# Designing a minibinder against an SRPBCC family protein

The target is an SRPBCC family protein from Actinomycetota.

Target sequence: MNDPAAMPGIDPIDRLAVLAAALPGAAVRQRRIAASFEAVWRVIADLEHTLPHYEPGVAGVRVIERSGENLRLLVRHASDREDTMDARLRPGWCLMQSDTVVVAFAARRQGGRTLLAHLEHRRTQPAEPHATEPCPAALAKIDQELRTIEKLATS

Starting binder: MSSFDDKFKIYMKYLREKHPDKAEKIEKLFKSIVEDFNFSEGDTSEEVTKEFFLNVLDNYDEIFN

Predicted complex (target, then binder):
Amino acid sequence: MNDPAAMPGIDPIDRLAVLAAALPGAAVRQRRIAASFEAVWRVIADLEHTLPHYEPGVAGVRVIERSGENLRLLVRHASDREDTMDARLRPGWCLMQSDTVVVAFAARRQGGRTLLAHLEHRRTQPAEPHATEPCPAALAKIDQELRTIEKLATS
Amino acid sequence: MSSFDDKFKIYMKYLREKHPDKAEKIEKLFKSIVEDFNFSEGDTSEEVTKEFFLNVLDNYDEIFN
Repeated sequence: MNDPAAMPGIDPIDRLAVLAAALPGAAVRQRRIAASFEAVWRVIADLEHTLPHYEPGVAGVRVIERSGENLRLLVRHASDREDTMDARLRPGWCLMQSDTVVVAFAARRQGGRTLLAHLEHRRTQPAEPHATEPCPAALAKIDQELRTIEKLATS
Repeated sequence: MSSFDDKFKIYMKYLREKHPDKAEKIEKLFKSIVEDFNFSEGDTSEEVTKEFFLNVLDNYDEIFN
């Protein structure tokens, strides 16, 4: 391999689809949003302020550590249960993970619009059989979240 | 080294032997994913790892075109 700069990054939408394929039962949907990349990504990247508005069951998010693209999040649920998540956040790519759940967004420009993909996956516990298909309710939830994000990005 | 890393190395050896024209891009994609994502024990069975590589091979042109 002669020139690292000659190895452009893969499309984040395709990268998310490949990650989903490696996670049995992961739910992934995408939506073409009638807003600029900047408008959409401002909504996604502001985890503390906007995530509770589109994620049912999340009451609050706080960034408790930050080092470059790496964040550590404290997520407060509506039940008052708190979980920590490790997050990677950069333009067009947001991946949040814990021992129990994976949540991700990938986005790219599409003309004056944005293609946004959203992944949700509940990790399989050690004594539990792997799911083979995403739950239809999880797919419907993700579709609704994408519609909510579009509303936030166009308002 | 996690058990997924061990399985990945075995499947990459197979890819380099059987699909040398595709192996480099698949390896770069995997490395890109593991920079951001930590596979857990629940994510990494032999069947899960095998399905990952089969899916990437089956969809290679869609992923890398």

All structures and outcomes here are computed predictions, not experimental measurements.

## 1. How does the binder fare with S40R and I63L?

This candidate outperforms the starting design in silico and becomes the incumbent. In the binder's loop, S40 only grazes target R123, whereas R40 rests against it and forms a salt bridge with target D99, which may offset the repulsion between the arginines. On helix 3, L63 keeps the contact with target V18 and adds D14. Either mutation could account for the gain.

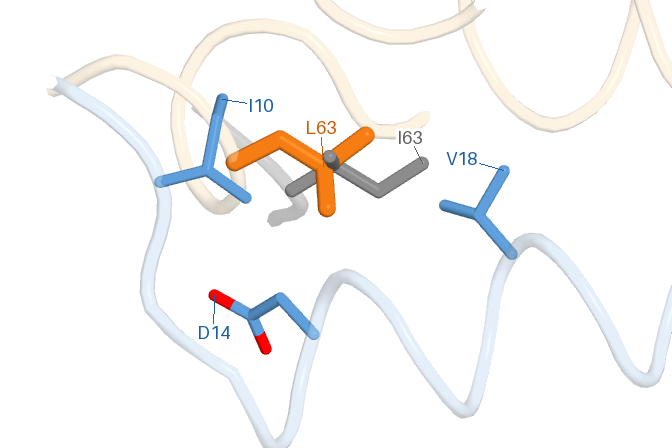
I63L, with the old side chain in gray, the new one in orange and target I10, D14 and V18 in blue. These views use one predicted model apiece and draw its polar contacts as dashes; some don't hold up in repeat predictions, and the text doesn't count them.

## 2. What does L29V do?

It underperforms the incumbent in silico and is dropped. L29, on binder helix 2, lies against target I10, R15 and V18. The shorter valine misses I10, and binder L63 also loses its contacts, suggesting that leucine's reach helps seat this largely hydrophobic patch.

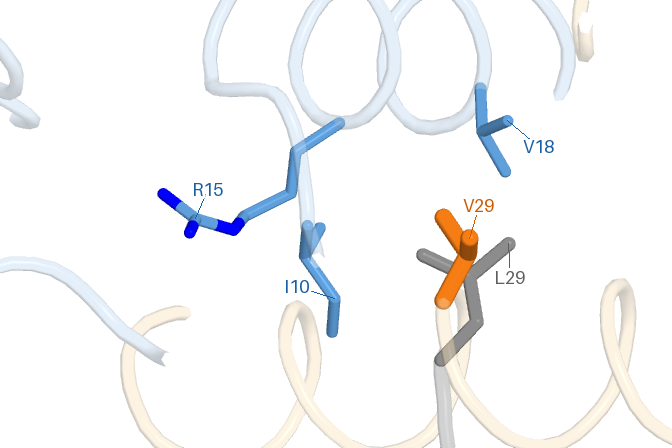
L29V with target I10, R15 and V18.

## 3. What happens with K28E and V48D?

The pair underperforms in silico, so the incumbent stays. On binder helix 3, V48 touches target A22 and P24, but D48 keeps only P24. A carboxylate with no polar partner may be costly here, although E28, on helix 2 and now just brushing target I10, could also contribute.

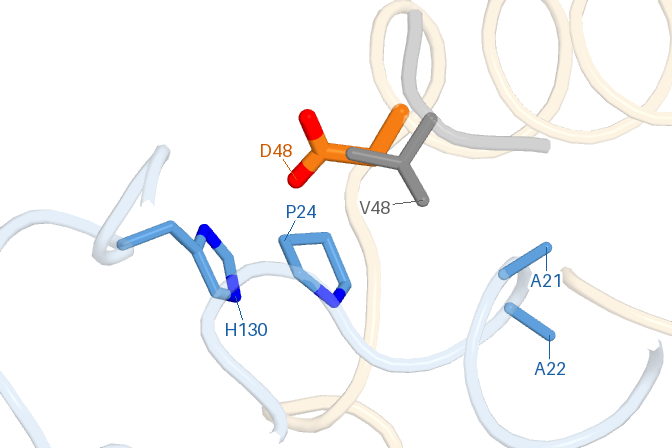
V48D with target A21, A22, P24 and H130.

## 4. How do K28E, D36E, V48D and N55M fare together?

They outperform the incumbent in silico, and all are carried forward. On binder helix 2, E36 retains the aspartate's salt bridges to target R15, R88 and R90 and its hydrogen bonds with W93 and Q97. Binder D48 now hydrogen-bonds to target H130, M55 skims target A21, and E28 has no lasting contact.

Only D36E and N55M separate this candidate from the previous one, so one or both make the difference. Glutamate's extra length may suit the arginine cluster, but its unchanged partners leave that uncertain.

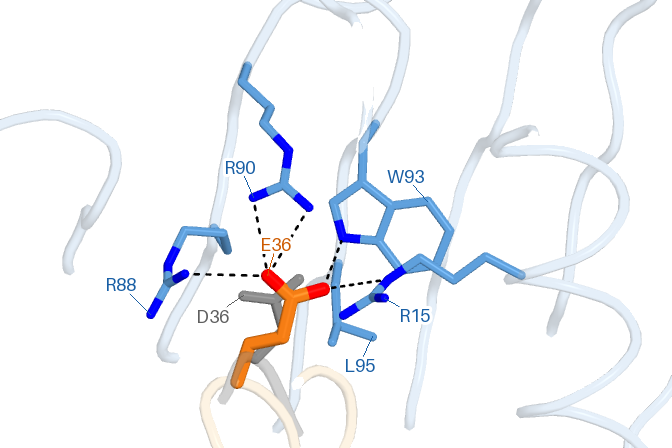
D36E with target R15, R88, R90, W93 and L95.

## 5. What is the effect of E51R?

The candidate roughly matches the incumbent in silico and is not adopted. E51, on binder helix 3, has no stable partner on the target, and arginine only just reaches target P24. Charge seems to matter little at this edge.

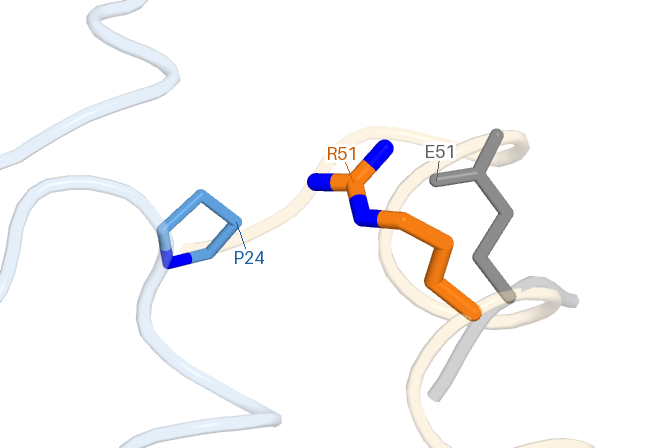
E51R with target P24.

## 6. What follows from N38S, R40T, S45D and L63E?

In silico, this candidate underperforms by a wide margin and is discarded. It cannot be placed reliably on the target, so only the old contacts offer clues. R40T removes the binder charge that pairs with target D99, while L63E puts an acid where leucine meets the target's acidic D14 and nonpolar V18. The loop mutations N38S and S45D may add to the cost.

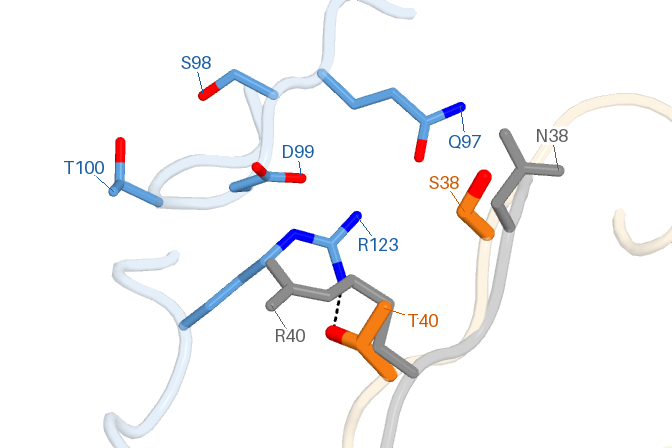
R40T and N38S with target Q97, D99 and R123.

## 7. How does S32I compare?

S32I underperforms in silico, and serine stays. On binder helix 2, S32 hydrogen-bonds to target R15. Isoleucine has no hydroxyl and makes only glancing contact with that arginine, so the lost bonding is the likely cause.

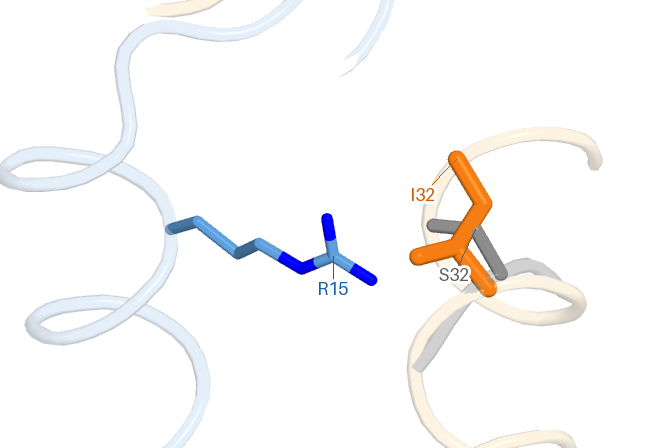
S32I with target R15.

## 8. What do I33V, E36Q, F39Y and M55L do?

Together they underperform heavily in silico, and none is kept. No dependable binding arrangement emerges. E36Q is a plausible cause, since it neutralizes the binder's partner for target R15, R88 and R90. However, I33V also shortens a side chain facing target V18, F39Y adds a hydroxyl near target A22 and L23, and M55L alters a marginal contact.

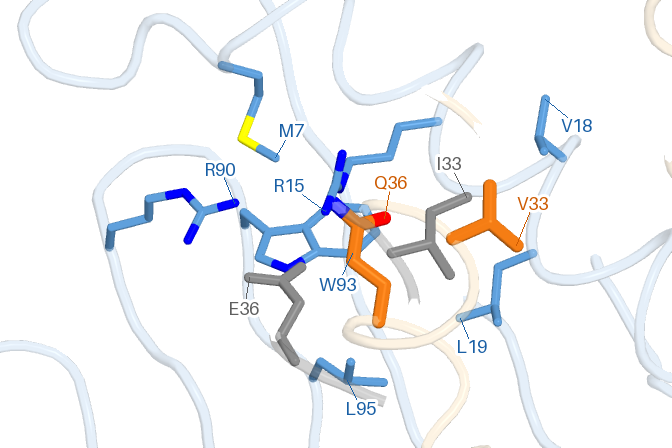
E36Q and I33V, laid onto the incumbent's pose, with target R15, V18, L19, R90 and W93.

## 9. What happens with Y14E?

It comes out about level with the incumbent in silico, and tyrosine is retained. Position 14 lies on binder helix 1, where neither side chain consistently touches the target, which fits the lack of change.

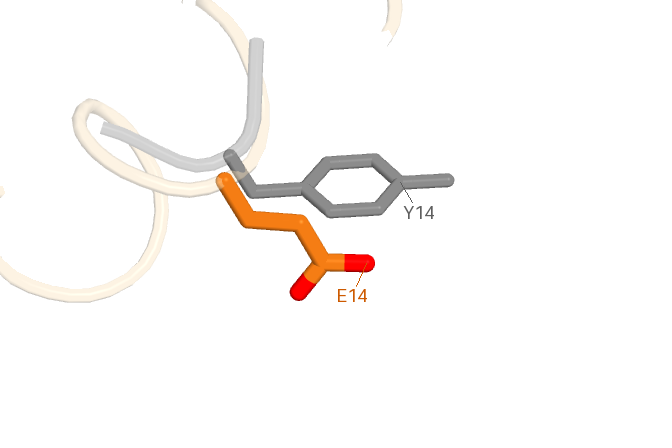
Y14E, with no target residue near enough to be drawn.

## 10. How does D48E fare?

This mutation outperforms the incumbent in silico and is carried forward. Like aspartate, binder E48 touches target P24 and hydrogen-bonds to H130, but it also lies against that histidine. The extra methylene probably allows a closer fit while preserving the polar bond. In the binder's loop, E41 gains contact with target P126, while G42 loses a backbone hydrogen bond with T124.

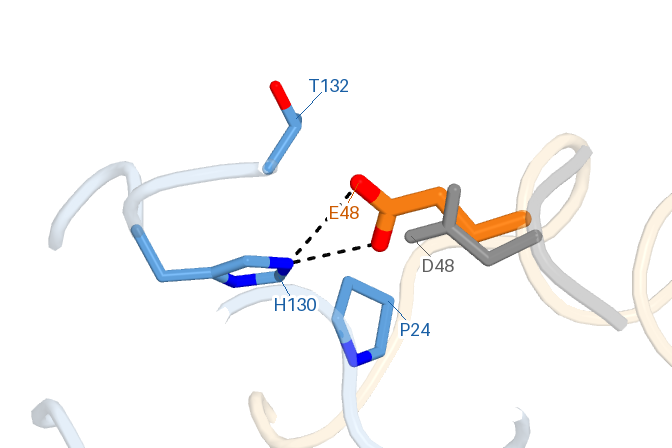
D48E with target P24, H130 and T132.

## 11. What is the effect of R40K and E48I?

The candidate underperforms in silico, leaving the incumbent in place. Binder K40 forms a salt bridge with target D99 but lacks the hydrogen bond that R40 now makes to that residue's backbone. Binder I48 touches target A22 as well as P24 and H130, yet cannot hydrogen-bond to the histidine. The new contacts apparently do not repay the lost bonds, though the two mutations cannot be judged separately.

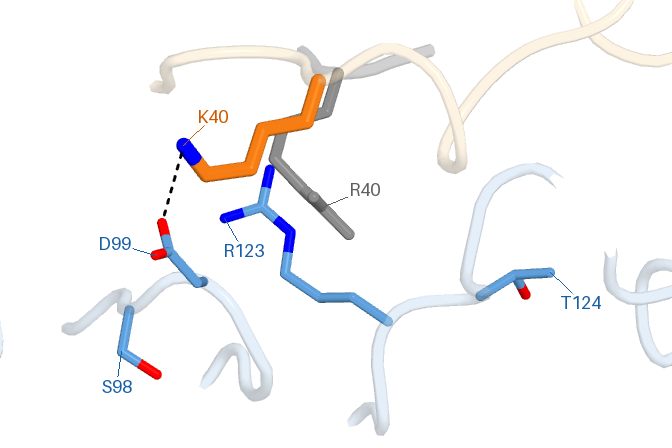
R40K with target S98, D99, R123 and T124.

## 12. How do N38V and F52A compare?

They greatly underperform the incumbent in silico and are rejected. The modelled placement is unreliable. On binder helix 3, F52 covers target V18, A21 and A22, a nonpolar surface that alanine is probably too small to span. Binder N38 makes backbone hydrogen bonds with target Q97 and R123, and a branched valine might also change the loop's shape.

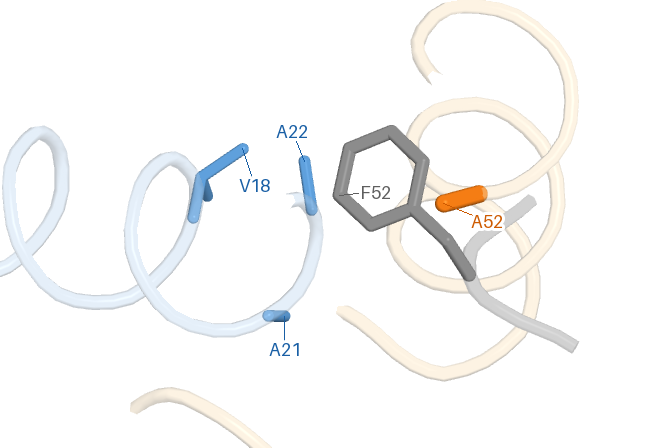
F52A with target V18, A21 and A22.

## 13. What follows from E35G, G42L, D43Y and V56I?

This set underperforms sharply in silico, so the incumbent stands. With no trustworthy complex, any explanation is tentative. D43Y removes the binder acid that pairs with target R123, and G42L adds bulk where the loop makes a backbone hydrogen bond with target H130. Binder E35 and V56 hardly meet the target, although glycine at 35 could weaken helix 2.

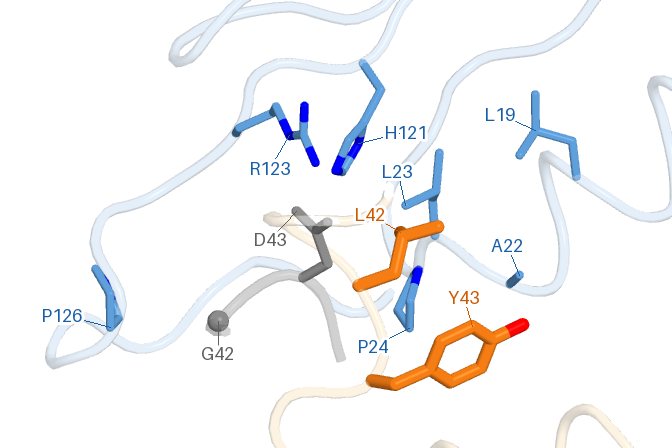
D43Y and G42L, laid onto the incumbent's pose, with target L23, P24, R123 and P126.

## 14. What do E36D, F37L, F52M and F64K do?

The combination underperforms severely in silico and is set aside. Its position on the target is uncertain. The binder loses the aromatic rings of F37, which sits among target L19, L23, L95 and V102, of F52, which covers target V18, A21 and A22, and of F64, which meets target I10. Poorer hydrophobic packing seems a likelier cause than E36D, since earlier designs dock with aspartate there.

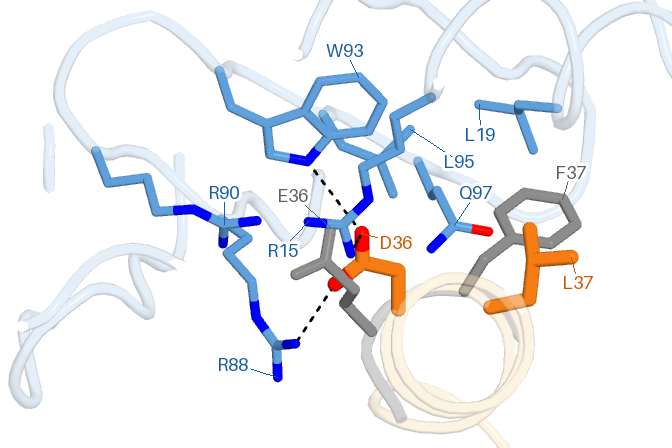
E36D and F37L with target R15, L19, R88, R90, W93 and L95.

## 15. How does S32I fare now that the binder carries E48?

Here it underperforms by a large margin in silico and is again left out. Unlike candidate 7, it yields no convincing placement. Both results point to a role for the serine's hydrogen bonding with target R15, but the contacts do not explain the larger penalty.

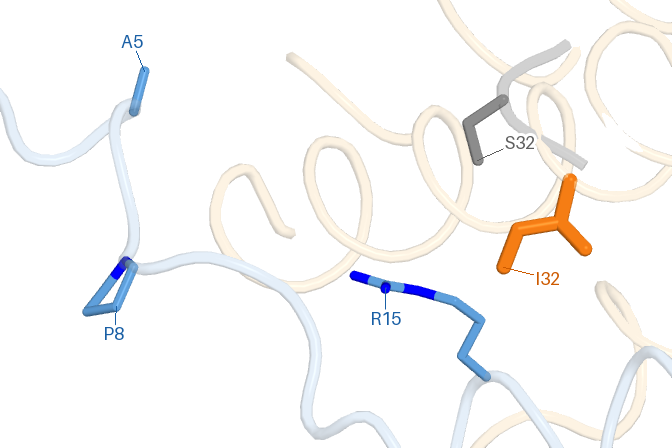
S32I with target A5, P8 and R15.

## 16. What happens with I33P, E35D, E48P and V56I?

In silico, the candidate strongly underperforms, and the incumbent remains. No credible binding mode is found. Proline lacks the backbone NH used in helical hydrogen bonds, so I33P and E48P may distort binder helices 2 and 3. E48P also removes the carboxylate that bonds to target H130. E35D and V56I are milder changes at peripheral positions.

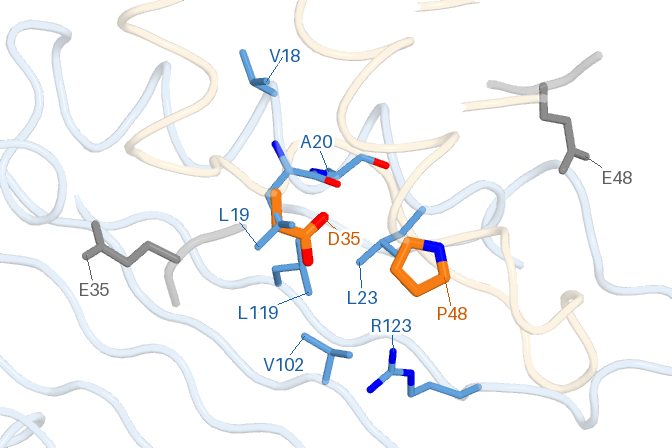
E48P and E35D, laid onto the incumbent's pose, with target V18, L19, L23, V102 and R123.

## 17. What is the effect of F37G, N38V, D43E and E48L?

These mutations underperform drastically in silico and are not kept. The binder shifts on the target. Its G37 only brushes target Q97, giving up the phenylalanine's contacts with L19, L23, L95, V102 and R123, and its L48 keeps target P24 but loses H130. Binder V38 and E43 still bond to target R123, though V38 loses the backbone hydrogen bond with Q97. The vacated pocket is the most plausible cause, but F37G is not tested alone.

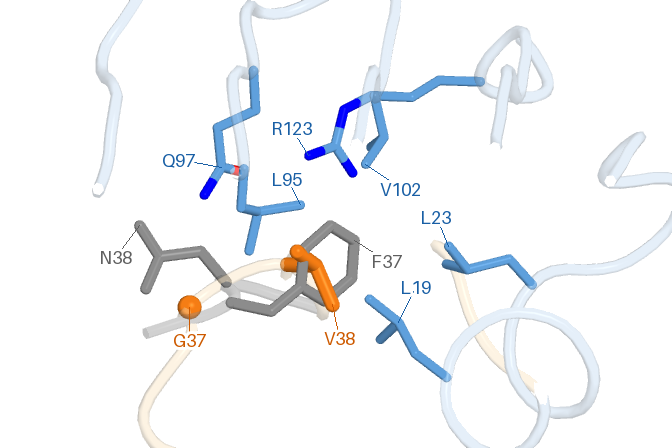
F37G and N38V with target L19, L23, L95, Q97, V102 and R123.

## 18. How do S32K, E35R, F39Y and E41D fare?

They underperform the incumbent by a long way in silico, and none is adopted. The complex is too uncertain to read. S32K and E35R put positive charges on binder helix 2 near target R15 and R88, where repulsion is likely, and the serine hydroxyl is lost. In the loop, F39Y and E41D could disturb contacts with target A22, L23 and P126.

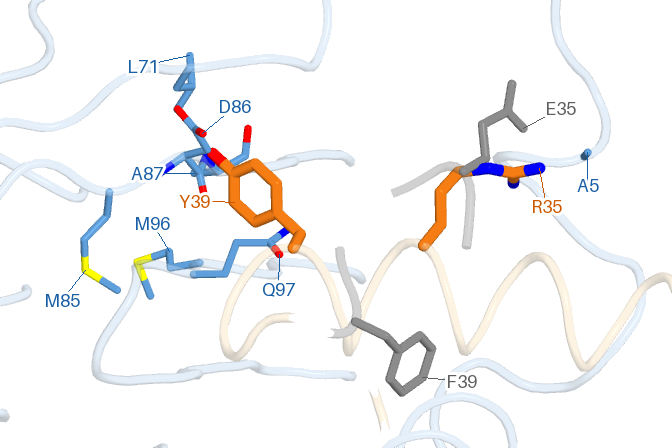
F39Y and E35R, laid onto the incumbent's pose, with target M85, D86, A87, M96 and Q97.

## The final design and what the predictions favor

Candidate 10 is the best overall and far outperforms the starting design in silico, with a confidently predicted interface. It carries K28E, D36E, S40R, V48E, N55M and I63L.

Final binder: MSSFDDKFKIYMKYLREKHPDKAEKIEELFKSIVEEFNFREGDTSEEETKEFFLMVLDNYDELFN

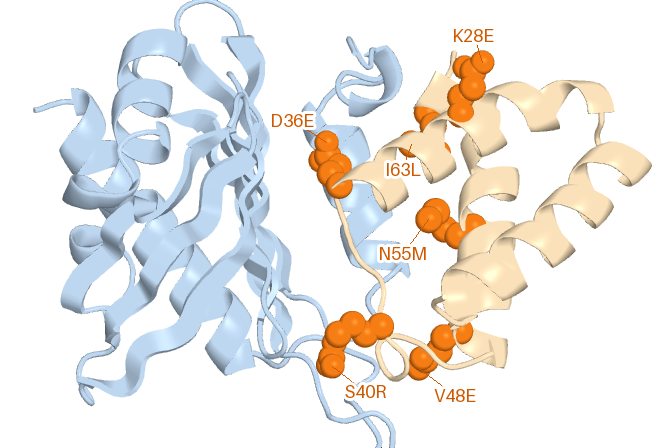
The final complex, with the target in pale blue, the binder in pale orange and side chains that differ from the start as orange spheres.

The predictions favor large hydrophobic side chains at the center of the interface. Binder F37 fills the pocket lined by target L19, L23, L95 and V102, while binder F39 and F52 cover the surface around target A22. Binder L29, L63 and F64 extend that cover over target I10 and V18. Of these, only position 29 is tested alone, and there leucine is preferred to valine.

Around this center, the predictions favor matched polar partners: an acid at binder position 36 for target R15, R88 and R90, another at 43 for target R123, and arginine at 40 for target D99. Single mutations give the clearest support to serine over isoleucine at 32, facing target R15, and to glutamate over aspartate at 48, facing target H130. The binder's loop also makes backbone hydrogen bonds at N38 and G42, while positions 14 and 51 tolerate the substitutions tried.

The changes to avoid, inferred mostly from combined mutations, are shrinking the phenylalanines, removing the acids at 36 or 43, putting charges at 63 or 64, placing basic residues opposite the target's arginine cluster, and introducing proline into the contacting helices.